A binder for this site on a DRTGG domain-containing protein from Bacillota faces a mixed chemical problem: oily methionine and leucine side chains lie among polar and charged groups. Covering the former can pay, but any polar group that loses its water needs a new partner.

Target sequence: MTLREIQSCLEAQVCCCEDSLDRKVCSGCGADLMSDVLAFVKDDTLLLSGMNNTHVVRTAEMLDVPCIVMVRGKVPHEDVLEMAREAGVVIMYTQLSMFTACGILYEKGLRGCAPAESGGSHG

Starting minibinder, 69 residues: SPGDPYYIPPPDMSRAFEIAEELKGQVPRDISLDEAMEAARRFLREHGEELSEHTIEVIGLLILRMLAK

A model of the two together, with the target as the first chain:
Amino acid sequence: MTLREIQSCLEAQVCCCEDSLDRKVCSGCGADLMSDVLAFVKDDTLLLSGMNNTHVVRTAEMLDVPCIVMVRGKVPHEDVLEMAREAGVVIMYTQLSMFTACGILYEKGLRGCAPAESGGSHG
Amino acid sequence: SPGDPYYIPPPDMSRAFEIAEELKGQVPRDISLDEAMEAARRFLREHGEELSEHTIEVIGLLILRMLAK
């Protein structure tokens, strides 16, 4: 799915990096804990989150995440947007809940990630 | 939220990145999560630091992700 298709499906508002909406994601991950992001998110993964802080963007940059979707109408703070612009990470927000947003994308064929590369077990 | 007895405090991400960057060059590339977390605990003991268990887990996961790149 392209980020443009995701924006349309979720009725999301793009907040930065709108020139990158033709980028594709191969999987999706909904997470509200940083350890879950680090355990399950891969490159080319769409991250859906209620976390509204710069550490989410820094982590997304490290993991080569192309886009963060803020759920429940959480408008990203300006410091979050500034970091996202520098990192080239698209941020959009949707009024939808995490479950509904993930369900819509799953219905469109997006699937979850397997656990990140071997070298450890997260459980 | 703070005040909930089951609240997990946010990790100290800035310190976690610093420790993970230092340790990634000192551990095997195939290190397990448990071994990476133990390396982080040893580092903290040697430096007289205390960080939450959630931050220690984040350090371990960062080490694994940095080594996989």

The binder's first helix meets target M34, H55, R58 and M62, while its third runs across target S35, L38, A39, M62 and L63. All structures and binding outcomes here come from computation, with no laboratory measurement behind them. Each mutant is made from, and compared with, the best design so far, called the working design.

## Mutant 1: S14D

Binder S14, in the first helix, only grazes target H55 and R58. The edit S14D is predicted to boost binding, and it enters the working design. Aspartate makes equally light contact, so the gain may come from placing negative charge near the target arginine.

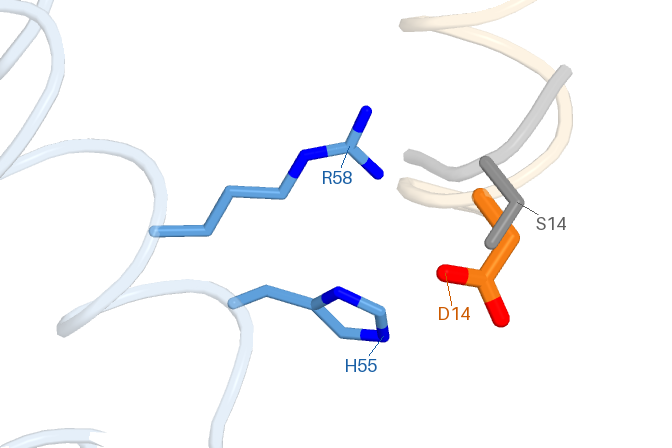
S14D beside target H55 and R58, with the old side chain gray, the new one orange and target residues blue. Throughout, dashed lines are the polar contacts of just the one model drawn; the text follows the consensus of the predictions, so the two can differ.

## Mutant 2: L61V

In the binder's third helix, L61 rests against target S35, L38 and A39. With L61V, predicted binding diminishes sharply. No reliable bound arrangement emerges. Valine is shorter and less suited to helices, and either property could contribute.

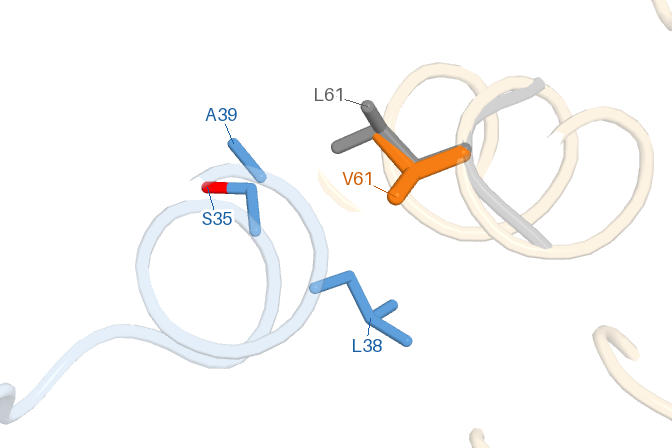
L61V, overlaid on the earlier design's pose, with target S35, L38 and A39.

## Mutant 3: V58H

One turn earlier, binder V58 touches target M34, S35 and L38. V58H is predicted to impair binding. The mutant's placement is uncertain, but a larger, polar ring may fit poorly in this mostly oily spot.

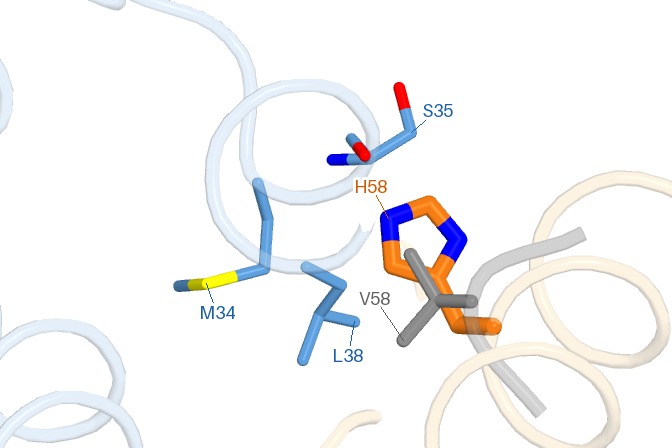
V58H with target M34, S35 and L38.

## Mutant 4: F17D

Binder F17, in the first helix, lies against target R58. The F17D mutant is predicted to bind far more weakly, and it has no dependable docked structure. Although aspartate complements arginine's charge, that apparently cannot replace the ring's broad surface.

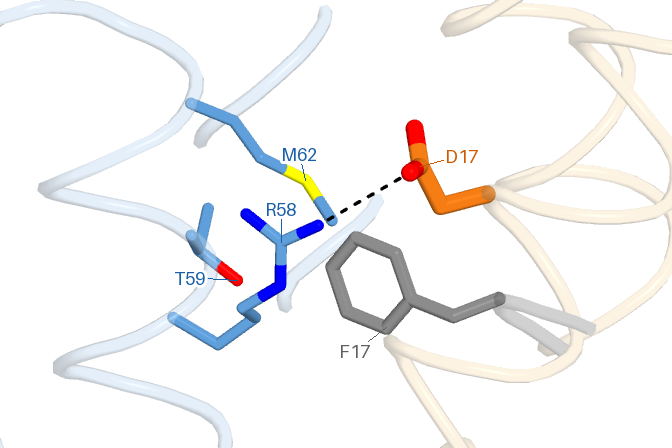
F17D with target R58, T59 and M62.

## Mutant 5: E57D, L61F and M66F

These edits alter the binder's third helix, where E57 touches target S35, L61 covers S35, L38 and A39, and M66 meets target M62. Together they are predicted to diminish binding. The new rings may crowd the interface, but the pose is unreliable and no single edit can be blamed.

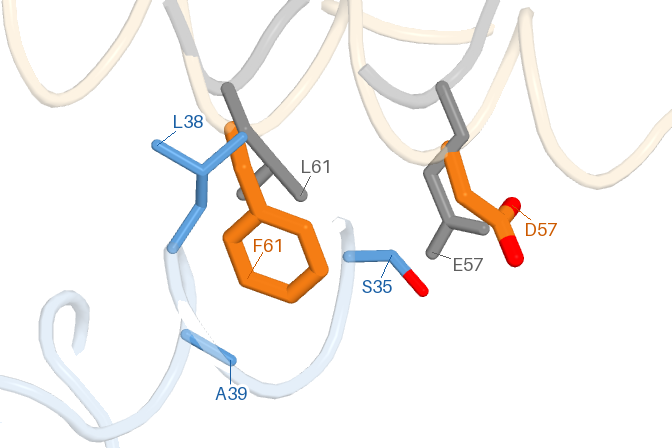
L61F and E57D with target S35, L38 and A39.

## Mutant 6: F17M

F17M swaps the binder ring lying on target R58 for a flexible, nonpolar chain. Weaker binding is predicted. Methionine keeps no consistent hold on the target, suggesting that a flat aromatic face matters beyond oiliness alone.

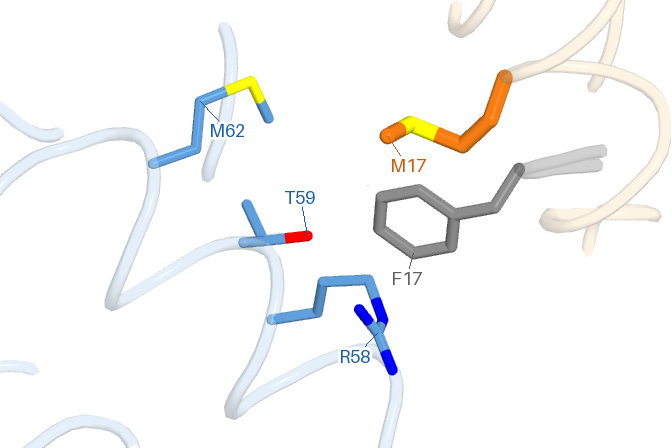
F17M with target R58, T59 and M62.

## Mutant 7: F17W, H54E and E57L

Before these edits, binder F17 touches target R58, while H54 hydrogen-bonds to target S35 and E57 leans on that serine. The combination is predicted to improve binding, so all three join the working design.

W17 reaches target M62 as well as R58, E54 retains a hydrogen bond to S35, and L57 rests against it. Binder V58 loses touch with target L38. The broader ring is a plausible contributor, though its share cannot be separated from the others.

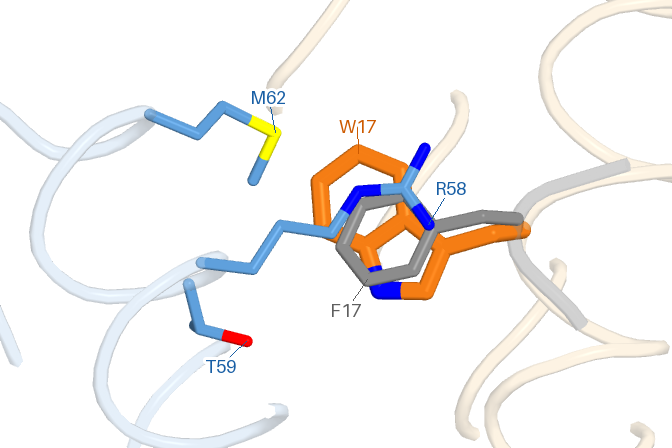
F17W with target R58, T59 and M62.

## Mutant 8: L61N

L61N puts a polar amide where binder leucine covers target S35, L38 and A39. The predicted result is much weaker binding. N61 still meets L38 and A39 but misses S35, and a salt bridge between binder K69 and target D64 disappears. Shielding an amide from water against nonpolar neighbours is probably costly.

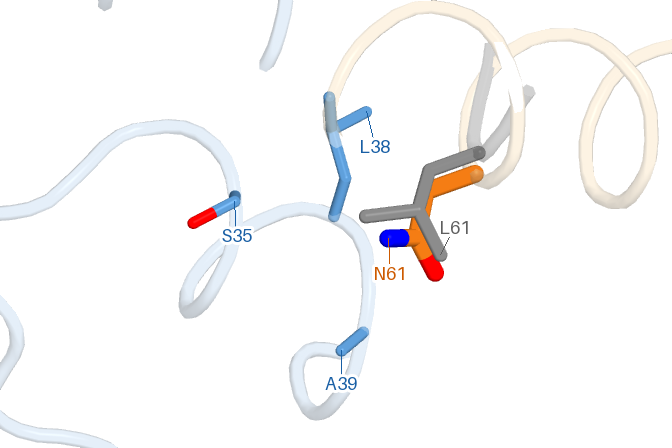
L61N with target S35, L38 and A39.

## Mutant 9: R65I

Binder R65, in the third helix, hydrogen-bonds to the backbone of target L38 and V41 and touches M62, L63 and A116. R65I is predicted to impair binding. Isoleucine contacts target L38, M62 and L63, and binder V58 regains L38, but this packing seems not to repay the lost hydrogen bonds.

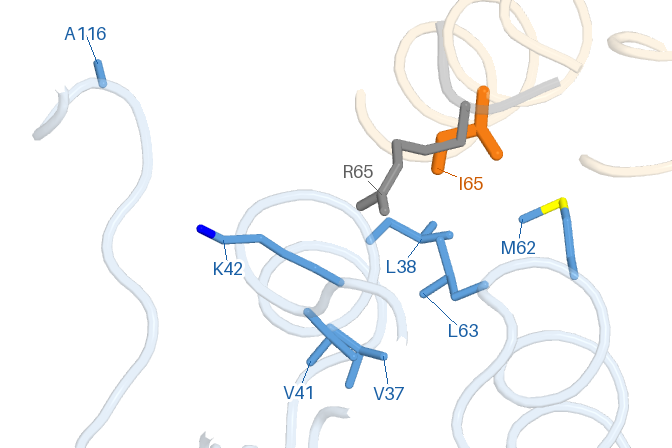
R65I with target V37, L38, V41, K42, M62, L63 and A116.

## Mutant 10: R65G

R65G removes the binder side chain that bonds to the target backbone at L38 and V41. This mutant is predicted to bind more weakly. Glycine merely brushes target M62, so the loss of both bonding and packing is a likely cause, perhaps alongside a looser helix.

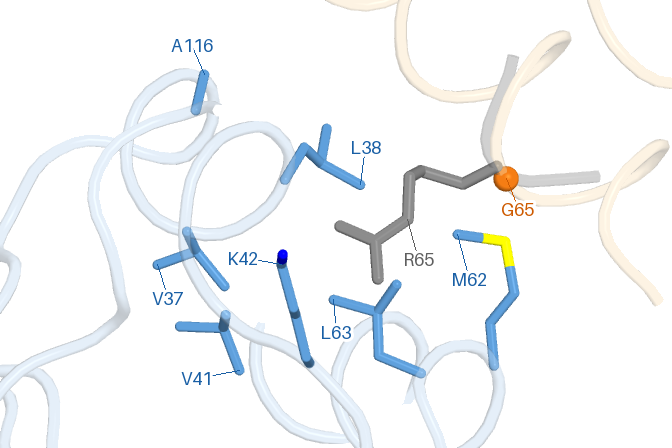
R65G with target V37, L38, V41, K42, M62, L63 and A116.

## Mutant 11: P11A

Binder P11, early in the first helix, has only marginal contact with target M34. P11A is predicted to boost binding and is carried into the working design.

Alanine itself makes no lasting contact. Elsewhere, binder Y6 now rests on target L33, D14 hydrogen-bonds to H55, and V58 meets M34. Removing proline's backbone constraint may let these residues settle against the target.

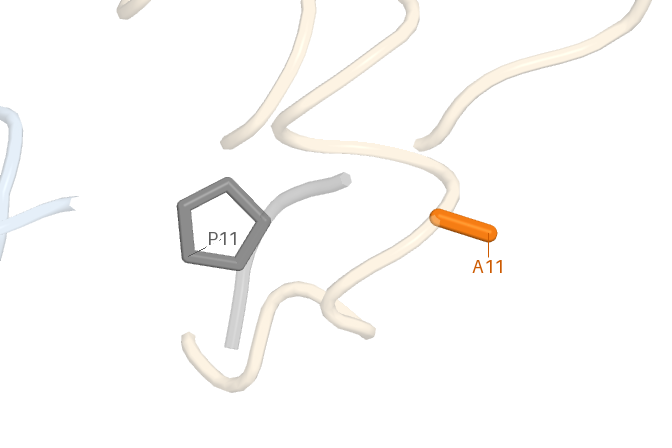
P11A, with the old binder overlaid on the new pose and no target residue near enough to draw.

## Mutant 12: L61Y, M66I and K69Y

Binder L61 covers target S35, L38 and A39, M66 touches target M62, and the terminal K69 hydrogen-bonds to that methionine's backbone. Editing all three is predicted to impair binding severely. Y61 keeps leucine's partners, but I66 hardly reaches M62 and Y69 has no stable contact. The weakened hold on M62 may matter, as may tyrosine's bulk at 61.

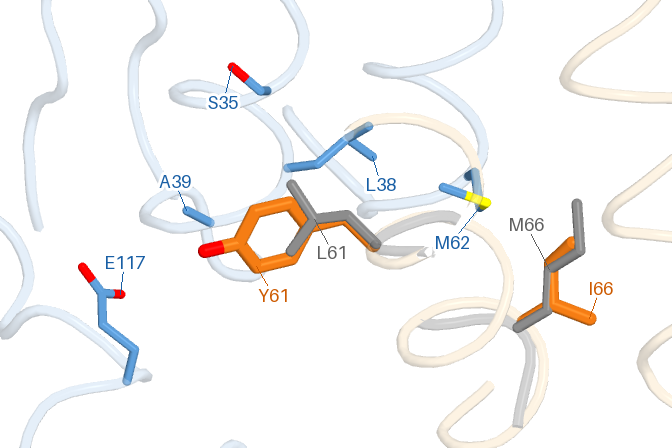
L61Y and M66I with target S35, L38, A39, M62 and E117.

## Mutant 13: Y6L, L61K and R65K

Binder Y6, in a loop, lies on target L33, L61 covers S35, L38 and A39, and R65 bonds to the backbone of L38 and V41. The triple mutant is predicted to bind much more weakly.

L6 keeps L33, K61 bonds to the S35 backbone and touches L38, and K65 meets L38, M62 and L63 without arginine's hydrogen bonds. Binder E21 gains a salt bridge to target R58. The lost bonds and the charge on an oily patch could both outweigh these additions.

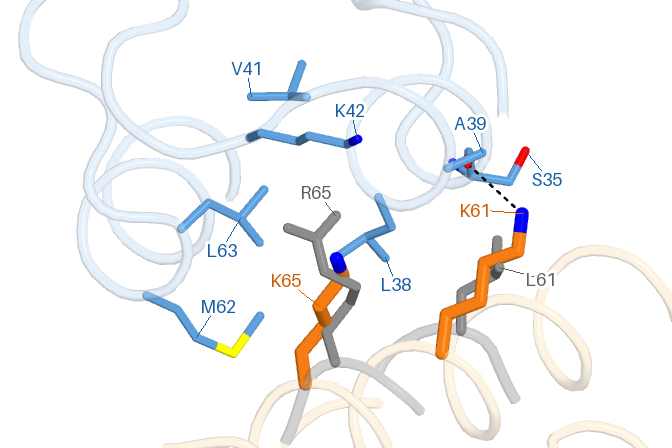
R65K and L61K with target S35, L38, A39, V41, K42, M62 and L63.

## Mutant 14: R65I

R65I returns with P11A in place, where binder R65 bonds to the backbone of target L38 and V41 and touches L63. The edit is again predicted to diminish binding. I65 meets L38, M62 and L63, and binder V58 picks up L38, reinforcing the inference that packing cannot replace those bonds.

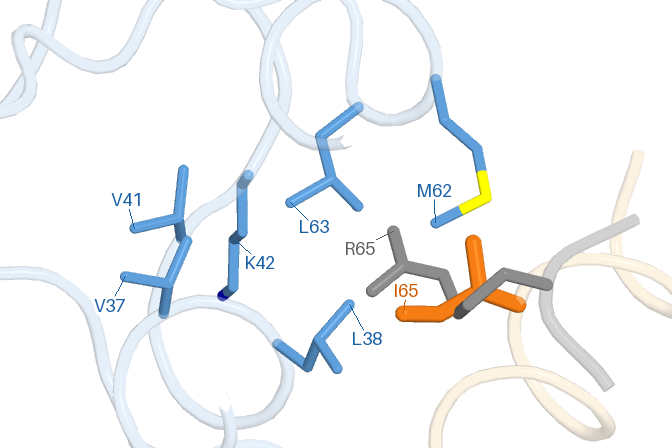
R65I with target V37, L38, V41, K42, M62 and L63.

## Mutant 15: V58F

Binder V58 now sits against target M34 and S35. A large drop in binding is predicted for V58F. Phenylalanine keeps both partners and adds L38, so the contacts alone do not explain the loss. Like histidine, it may be too bulky here.

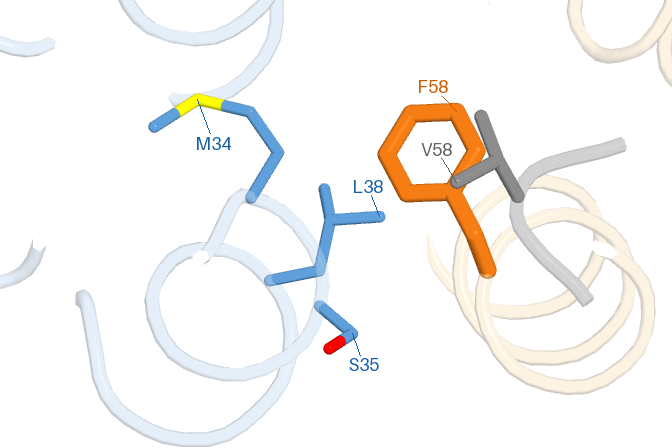
V58F with target M34, S35 and L38.

## Mutant 16: L61M

L61M keeps a nonpolar binder side chain over target S35, L38 and A39. It is predicted to impair binding. Methionine touches S35 and L38 but lets go of A39, suggesting that leucine's branched shape fits this patch more closely.

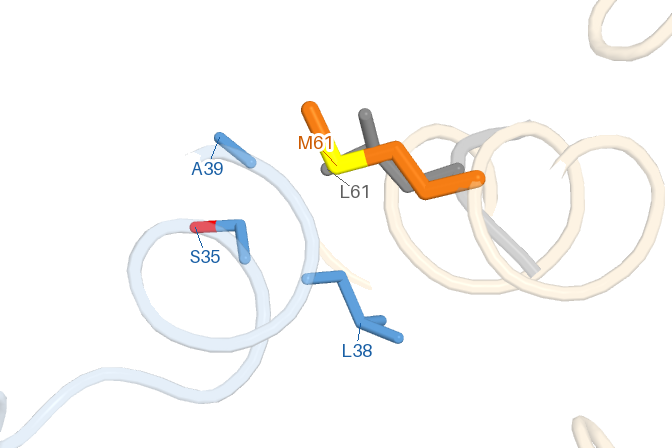
L61M with target S35, L38 and A39.

## Mutant 17: Y6I

Binder Y6 rests on target L33. With Y6I, the design is predicted to bind more weakly. Isoleucine only skims L33, probably because it lacks tyrosine's reach.

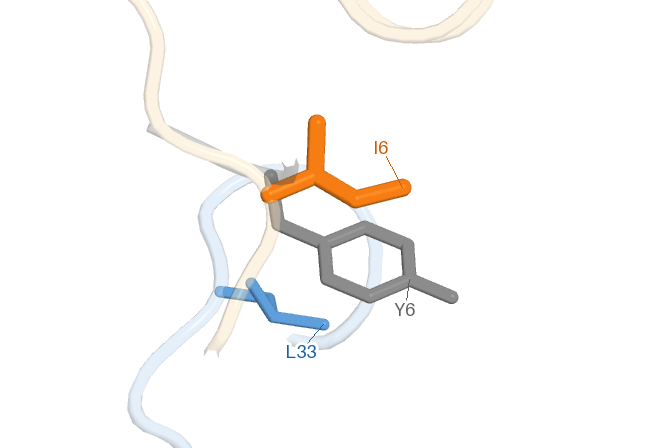
Y6I with target L33.

## What this target wants

The best design overall is mutant 11, carrying P11A, S14D, F17W, H54E and E57L. It is predicted to bind far more tightly than the start, and its interface is modelled with confidence.

Final sequence: SPGDPYYIPPADMDRAWEIAEELKGQVPRDISLDEAMEAARRFLREHGEELSEETILVIGLLILRMLAK

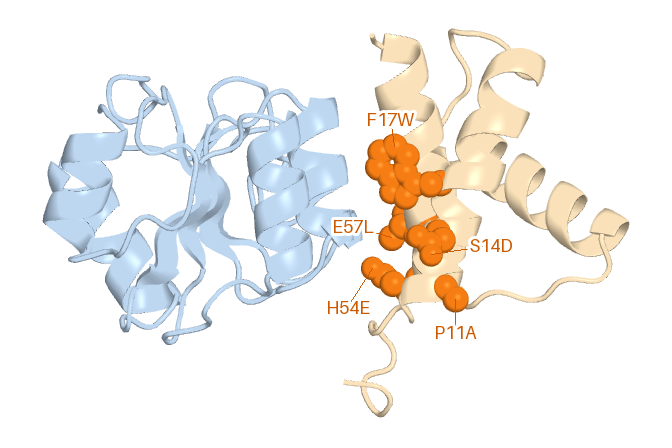
The whole final complex, with the target pale blue, the binder pale orange and side chains changed from the start as orange spheres.

Along the binder's third helix, the predictions favor compact valine at 58 against target M34 and S35, leucine at 61 over S35, L38 and A39, and arginine at 65 bonding to the backbone of L38 and V41. Binder E54 and L57 also engage S35, while L62, M66 and K69 gather around target M62, though none of these is tested alone.

Toward the binder's other end, they favor an aromatic ring at 17 against target R58, T59 and M62, aspartate at 14 near H55, alanine over proline at 11, and tyrosine at 6 on L33. Binder M13, never edited, covers target M34 and H55.

They argue against rings at 58, shorter, polar or differently shaped replacements for leucine at 61, losing the ring at 17, and trading the hydrogen bonds at 65 for oily contact.